The target is a PilZ domain-containing protein.

Target sequence: MMAKSGVIQISIPDRKTLQACYMPAISGGGLFVCTDKKVSLGDEVFVLANLPGQSQKIPLTGKVVWISYKQMGDKPQGFAMQLSGEKGNYYKNEAEKLLAGSMSLDCLSFTM

Starting minibinder: NNFSSEEEGYKILQELQKIAQEYLSEKEIREFLRIGVQGENIFENIRKQIRFLIRVLKRKLSQ

In silico complex, binder last:
């Protein structure tokens, strides 16, 4: 099934949304992907995501390392992926540049 | 090690994450996730995650 081959598109329109979705504690960088698509832990997924200020989607690969089964307020159901490869490293570096100054706190950007 | 197959490993991880989501604070979940990707061996990471969960839950129950 093509739509269920692990390819998902998400939009990250601003720094606030990036701060909520980017997960610096995960080695290589992590990204929380809001979706109702079913995944399993350990799945390899392919996610197209932009960086704030850019409309171009970056092709990200990685493994599912966390599944959120619960939706509460503005913290929807989804999963966290561990970013990998050259595009993942690029995304990590750019995300951390954009979030500089807010990354040193108890910001819980992956849960919820 | 305590795992016989990769499939059993993922089943255990799924149960661990349900426990983590229900009982751990956001800071503790962050550490749980960090441990889960720390090493190259998925089963070693699972064992560390189990030890972490037991330690934290014991502390919370004793409060």
């Amino acid at each position: 099934m093509m739509a269920k081959s692990g390819v998902i598109q998400i939009s990250i329109p601003d720094r606030k949304t990036l701060q909520a979705c980017y997960m610096p504690a995960i080695s290589g960088g992590g990204l929380f992907v809001c979706t109702d698509k079913k995944v399993s832990l350990g799945d390899e997924v392919f996610v197209l995501a932009n960086l704030p200020g850019q409309s171009q989607k970056i092709p990200l690969t990685g493994k599912v390392v966390w599944i959120s089964y619960k939706q509460m307020g503005d913290k929807p159901q989804g999963f966290a992926m561990q970013l990998s490869g050259e595009k993942g490293n690029y995304y990590k570096n750019e995300a951390e540049k954009l979030l500089a100054g807010s990354m040193s706190l108890d910001c819980l950007s992956f849960t919820m | 090690n305590n795992f016989s197959s990769e499939e059993e490993g993922y089943k255990i991880l799924q149960e661990l994450q349900k426990i983590a989501q229900e009982y751990l604070s956001e800071k503790e979940i962050r550490e749980f996730l960090r441990i889960g990707v720390q090493g190259e061996n998925i089963f070693e990471n699972i064992r560390k995650q189990i030890r972490f969960l037991i330690r934290v839950l014991k502390r919370k129950l004793s409060q």

All structures and binding effects here are computed by a model rather than measured.

What happens when the binder's second helix takes Glu26 to Leu and Val37 to Glu? Neither original residue has defined contacts, because the starting design cannot be placed reliably on the target. The candidate ranks far higher and becomes the baseline. Leu26 rests against target Met112, while Glu37 lies along target Ile26 and Ser27 and hydrogen bonds to the latter's backbone. A nonpolar contact and a directional bond plausibly anchor the helix together, though their contributions cannot be separated.

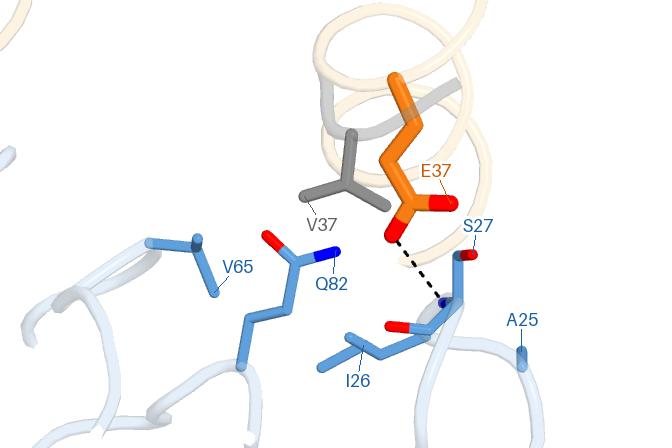
Binder Val37 to Glu, with the old side chain gray, the new one orange, and target residues including Ile26 and Ser27 blue. The close-ups each come from a single predicted structure, whose polar contacts are dashed; the text counts only contacts that most of the models share.

How does the baseline respond to Gln14 to Asn, Gln21 to Tyr, Ile29 to Leu and Leu33 to Met? Gln14 hydrogen bonds to target Leu41 and Tyr69, and Gln21 to the Tyr69 backbone. Ile29 touches target Trp66 and Phe110, and Leu33 meets target Ile26 and Val65. This candidate comes out far behind, with no dependable placement, and is dropped. Disturbing both glutamines' hydrogen bonds may contribute.

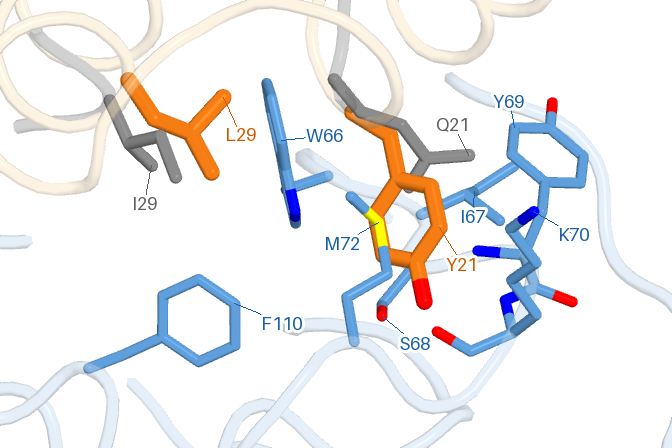
Binder Gln21 to Tyr and Ile29 to Leu, overlaid on the baseline pose near target Trp66, Tyr69 and Phe110.

What about Gln17 to Asn, Lys18 to Arg, Gln21 to Trp and Glu37 to Phe in the binder? Gln17 touches target Trp66 and bonds to the Ile67 backbone, Lys18 leans on target Tyr69, Gln21 spans target Trp66, Tyr69 and Met72, and Glu37 meets target Ile26 and Ser27. The set is predicted to improve binding, and all four mutations join the baseline.

Asn17 keeps the bond to target Ile67 and adds one to Tyr69, which binder Arg18 also touches. Trp21 gives up the glutamine's hydrogen bond but extends over target Ser68 and Lys70, and its backbone bonds to target Lys75. Phe37 trades the bond to target Ser27 for contact with Val65. Elsewhere, binder Glu6 gains a salt bridge to target Lys63, while binder Leu13 and Gln14 lose some packing. The aromatic rings may bury enough surface to outweigh the lost bonds, but no single mutation can take the credit.

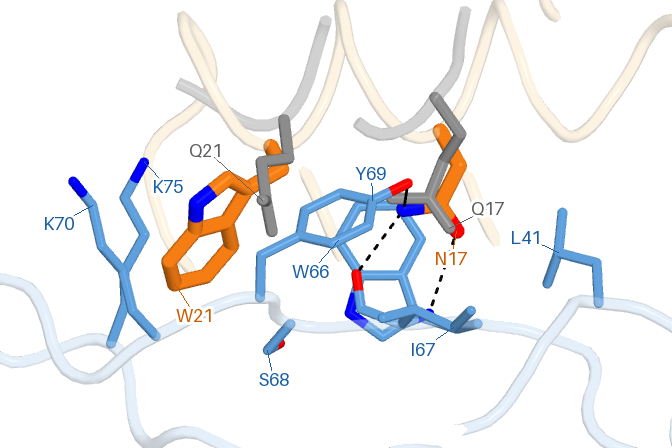
Binder Gln21 to Trp and Gln17 to Asn beside target Trp66, Ile67, Tyr69 and Lys75.

Where do Ile29 to Leu and Gly36 to Trp leave the binder? Both lie in the second helix, where Ile29 touches target Trp66 and Gly36 has no consistent partner. The candidate ranks far lower and has no clear binding position, so the baseline stands. Tryptophan may not fit where glycine sat, or leucine's different branching may spoil the packing.

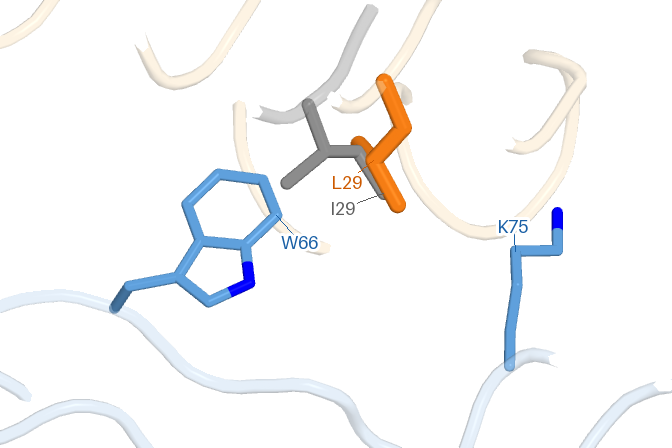
Binder Ile29 to Leu with target Trp66 and Lys75.

What follows from Trp21 to Leu, Leu33 to Met, Arg34 to Lys and Gln49 to Arg? Binder Trp21 covers target Trp66 and the nearby loop, Leu33 also touches Trp66, and Arg34 meets target Ala25. Gln49, in the binder's third helix, makes no lasting target contact. The combination is predicted to impair binding severely, leaving no reliable complex. Losing the broad tryptophan ring is one possible cause.

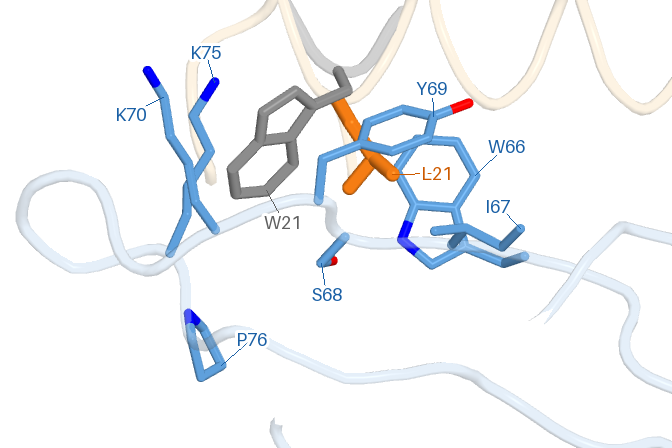
Binder Trp21 to Leu, superimposed on the baseline pose beside target Trp66, Tyr69 and Lys75.

And if the binder takes only Leu33 to Met and Arg34 to Lys, at its contacts with target Trp66 and Ala25? The prediction is essentially unchanged, and the baseline is kept. Met33 reaches target Met23 and Val65 as well as Trp66, and Lys34 still touches target Ala25. Both mutations preserve the side chain's general character, which probably explains the tolerance, but the extra contacts bring no evident gain. The previous loss therefore seems to involve binder position 21, position 49 or both.

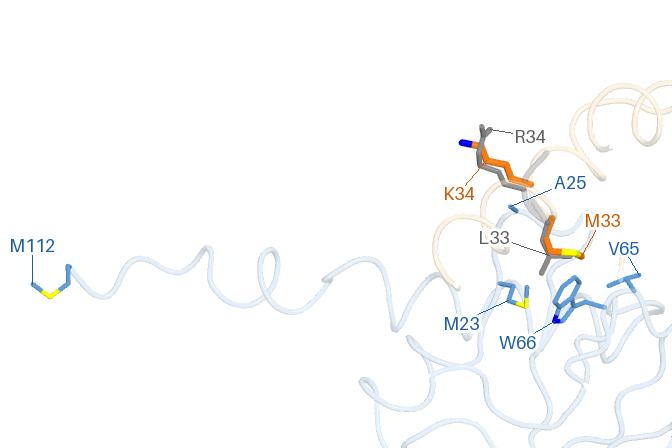
Binder Leu33 to Met and Arg34 to Lys near target Met23, Ala25, Val65 and Trp66.

How do Trp21 to Phe and Ile29 to Leu fare? Both original binder residues touch target Trp66, from different helices. The candidate falls far behind in the prediction and cannot be positioned with confidence. Although one residue stays aromatic and the other aliphatic, the fit around Trp66 may depend on exact shape.

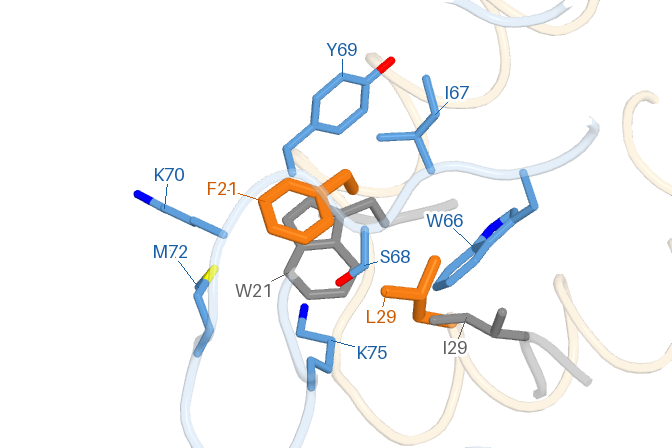
Binder Trp21 to Phe and Ile29 to Leu with target Trp66, Tyr69 and Met72.

What is the effect of Arg18 to Val, Leu24 to Glu, Ile29 to Leu and Arg30 to Val? Binder Arg18 and Ile29 touch target Tyr69 and Trp66, respectively, and the binder's loop residue Leu24 bonds through its backbone to target Lys75. Arg30 bonds to the target's Ser109 backbone and lies against Phe110 and Met112. The candidate ranks much lower, without a settled placement. Valine cannot match arginine's reach or hydrogen bonding and is less favorable in helices, which could account for part of the loss.

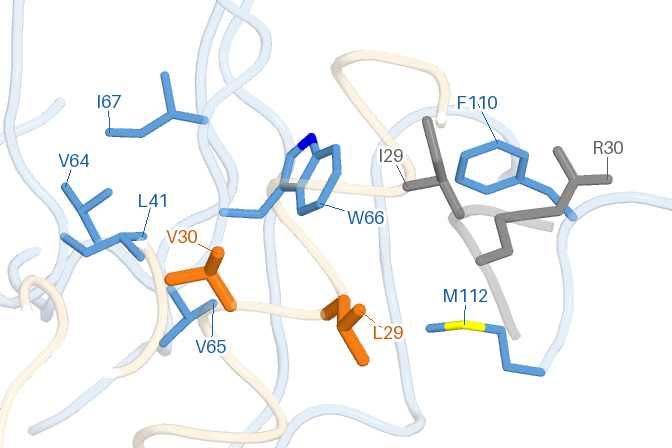
Binder Arg30 to Val and Ile29 to Leu, overlaid on the baseline pose near target Trp66, Phe110 and Met112.

Do Gln14 to Phe and Leu26 to Tyr help or hinder the binder? Gln14 touches target Leu41, while Leu26 sits against the target's loop at Asp74 and Lys75. The pair is predicted to impair binding greatly, and no trustworthy arrangement emerges. Either ring might crowd its site, but there are no contacts to confirm this.

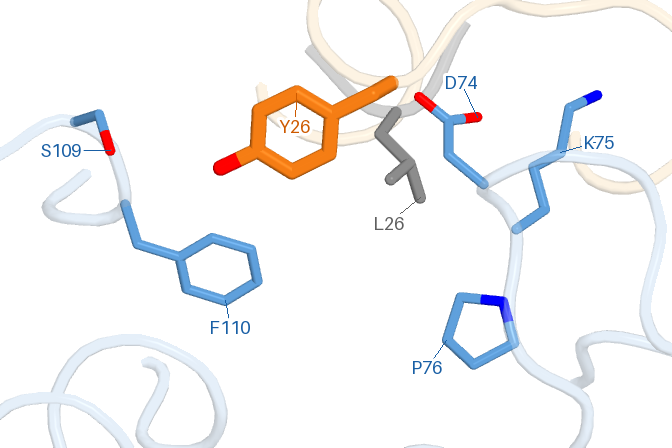
Binder Leu26 to Tyr, placed on the baseline pose beside target Asp74, Lys75 and Pro76.

What do Asn17 to Lys and Arg30 to Trp do to the binder? Asn17 hydrogen bonds to target Ile67 and Tyr69, and Arg30 to target Ser109. This candidate comes out far behind, its position on the target uncertain. A likely reason is that both helices have a polar anchor disturbed. Lysine, for example, cannot both donate and accept hydrogen bonds as asparagine's amide can.

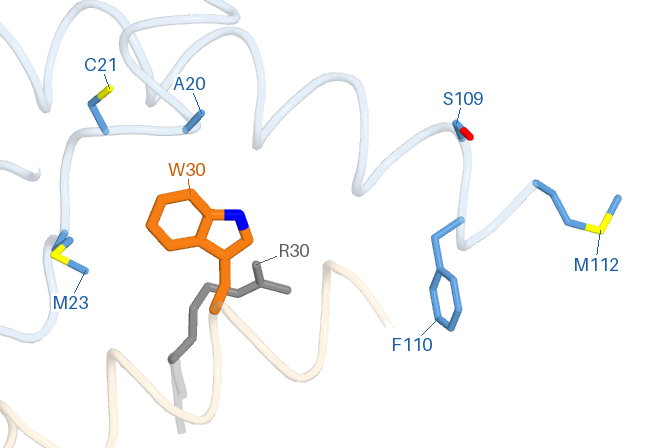
Binder Arg30 to Trp among target Ala20, Met23, Ser109, Phe110 and Met112.

How does a binder with Leu13 to Arg and Ile29 to Met compare? Leu13 only grazes target Leu41, whereas Ile29 rests on target Trp66. It ranks far below the baseline and finds no convincing placement. Flexible methionine may support Trp66 less well, or the new charge may disturb the binder's own packing.

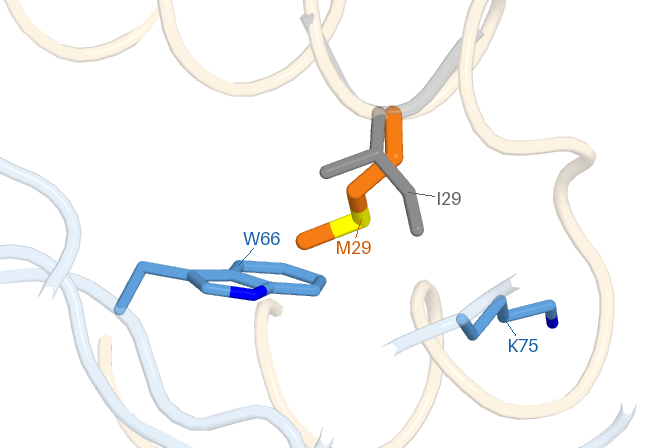
Binder Ile29 to Met, superimposed on the baseline pose with target Trp66 and Lys75.

What comes of pairing Trp21 to Leu with Arg30 to Trp? Binder Trp21 covers target Trp66 and the nearby loop, and Arg30 engages target Ser109, Phe110 and Met112. The candidate ranks lower, although it still forms a defined complex. Leu21 retains target Trp66, Ser68, Met72 and the backbone bond to Lys75, but loses Tyr69 and Lys70. Trp30 leaves the arginine's partners for target Ala20 and Met23. Reduced loop coverage and the lost Ser109 bond probably contribute. Since both mutations can occur in a defined complex, neither seems sufficient to explain the larger losses seen earlier.

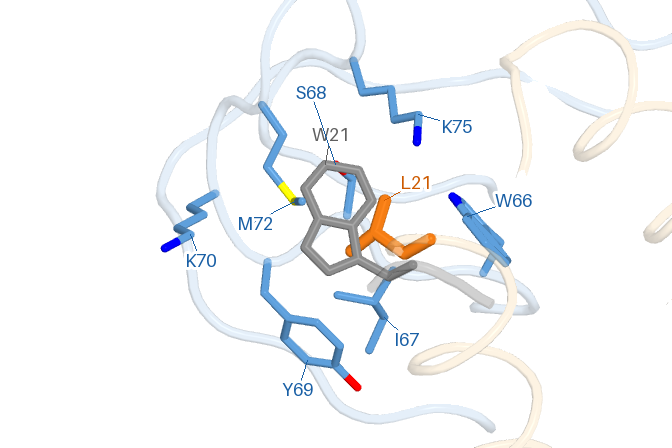
Binder Trp21 to Leu beside target Trp66, Ser68, Tyr69, Lys70 and Met72.

Where does the binder land with Tyr10 to Gly, Leu13 to Phe, Trp21 to Tyr and Arg34 to Trp? Tyr10 lies on target Leu41 and Gly42, Leu13 brushes target Leu41, Trp21 covers the target's Trp66 region, and Arg34 meets target Ala25. It lands far behind in the prediction, with no reliable binding position. Glycine removes a packing side chain and tends to loosen helices, which may compound the smaller ring at position 21.

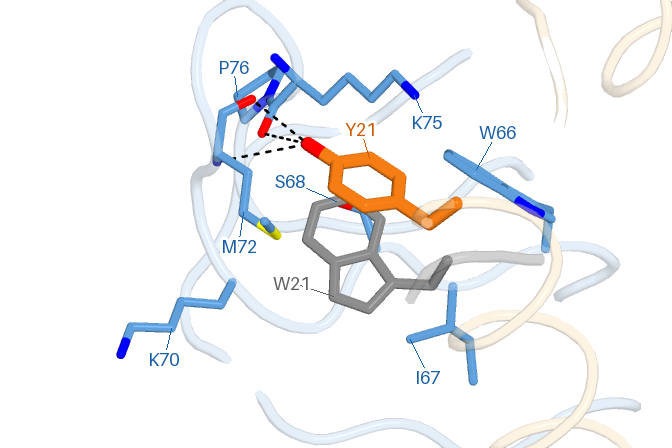
Binder Trp21 to Tyr near target Trp66, Ser68, Lys70 and Met72.

What if the binder's second helix takes Leu26 to Phe, Arg30 to Asn, Arg34 to Ile and Phe37 to Val? In order, the original residues meet the target around Lys75, Phe110, Ala25 and Ile26. These mutations are predicted to impair binding sharply, and the complex is left undefined. Shorter side chains at positions 30 and 37 may fall short of their partners, though so broad a change obscures the cause.

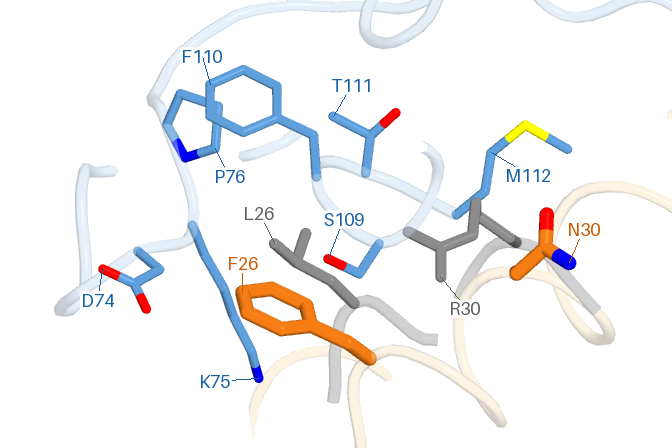
Binder Leu26 to Phe and Arg30 to Asn with target Asp74, Lys75, Ser109 and Phe110.

How do Ala20 to Phe and Leu33 to Val affect the binder? Both original side chains touch target Trp66. The candidate ranks far lower despite keeping a defined position. Phe20 has no consistent target partner, while Val33 touches target Met23, Ile26 and Trp66. Binder Glu22 gains contacts with target Met72 and Lys75, but binder Asn17 loses target Leu41 and binder Leu26 loses target Asp74. The shifts suggest that phenylalanine does not fit alanine's space, although valine may share the blame.

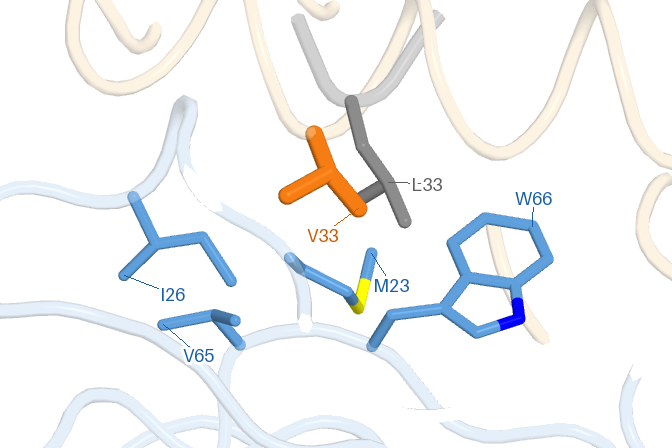
Binder Leu33 to Val among target Met23, Ile26, Val65 and Trp66.

What results from Arg18 to Gln, Arg30 to Tyr, Leu33 to Phe and Phe37 to His? These binder positions meet the target at Tyr69, the tail around Phe110, Trp66, and the Ile26 and Val65 patch, respectively. The candidate comes out far behind, and its placement is unresolved. The added rings may crowd the interface, and histidine may be too polar for phenylalanine's patch.

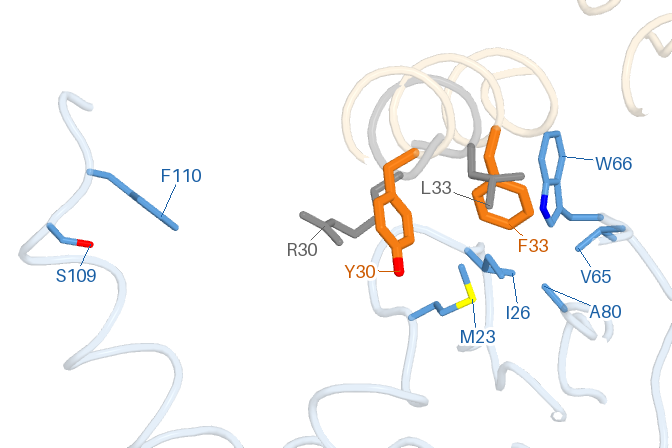
Binder Leu33 to Phe and Arg30 to Tyr, overlaid on the baseline pose near target Met23, Val65, Trp66 and Phe110.

How does the binder fare with Tyr10 to Phe, Leu13 to Ile, Phe32 to Leu and Leu33 to Phe? Tyr10 touches target Leu41 and Gly42, Leu13 skims target Leu41, and Phe32 and Leu33 both contact target Trp66. The candidate ranks much lower, with no dependable fit to the target. All the new side chains are hydrophobic, so altered shape around Trp66 is a plausible cause, as is the missing tyrosine hydroxyl.

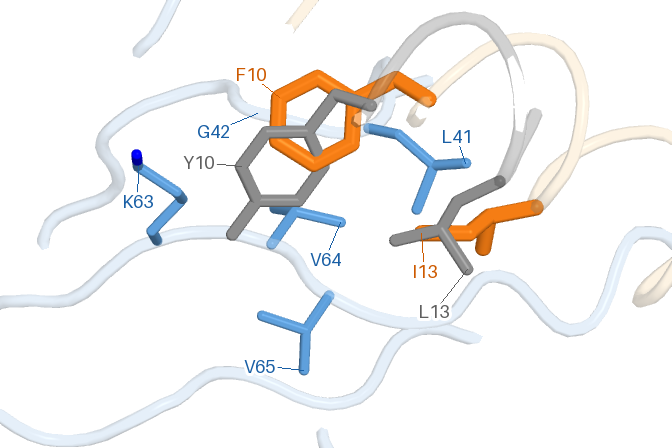
Binder Tyr10 to Phe and Leu13 to Ile beside target Leu41, Gly42 and Lys63.

The best design overall is the third candidate, which ranks far above the start and has a confidently predicted interface. Relative to the start, it carries Gln17 to Asn, Lys18 to Arg, Gln21 to Trp, Glu26 to Leu and Val37 to Phe.

Final sequence: NNFSSEEEGYKILQELNRIAWEYLSLKEIREFLRIGFQGENIFENIRKQIRFLIRVLKRKLSQ

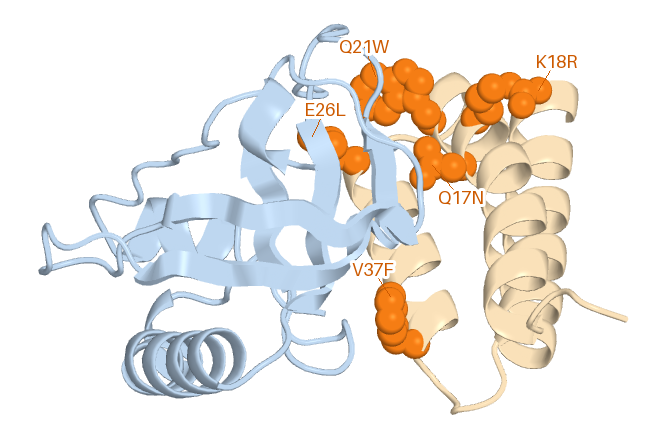
The whole final complex, with the target pale blue, the binder pale orange, and side chains that differ from the start as orange spheres.

The predictions favor a binder that surrounds target Trp66 with closely fitted nonpolar side chains: small Ala20, broad Trp21, branched Ile29, aromatic Phe32, and leucine or methionine at position 33. Around this center, binder Tyr10 covers target Leu41, Leu26 meets target Asp74 and Lys75, and Phe37 covers target Ile26 and Val65. The favored polar anchors are a short amide at binder position 17 for target Ile67 and Tyr69, a long arginine at 30 for the target's Ser109 backbone, and an acid at 6 opposite target Lys63. Arginine or lysine appears acceptable at binder position 34.

The predictions disfavor candidates that shrink binder Trp21, enlarge Ala20, or replace Asn17, Ile29 or Arg30. Each of those changes comes with other mutations, so the individual preferences remain inferences. Together they suggest preserving exact shape around target Trp66 and the hydrogen bonds on either side, since extra bulk or extra contacts need not improve predicted binding.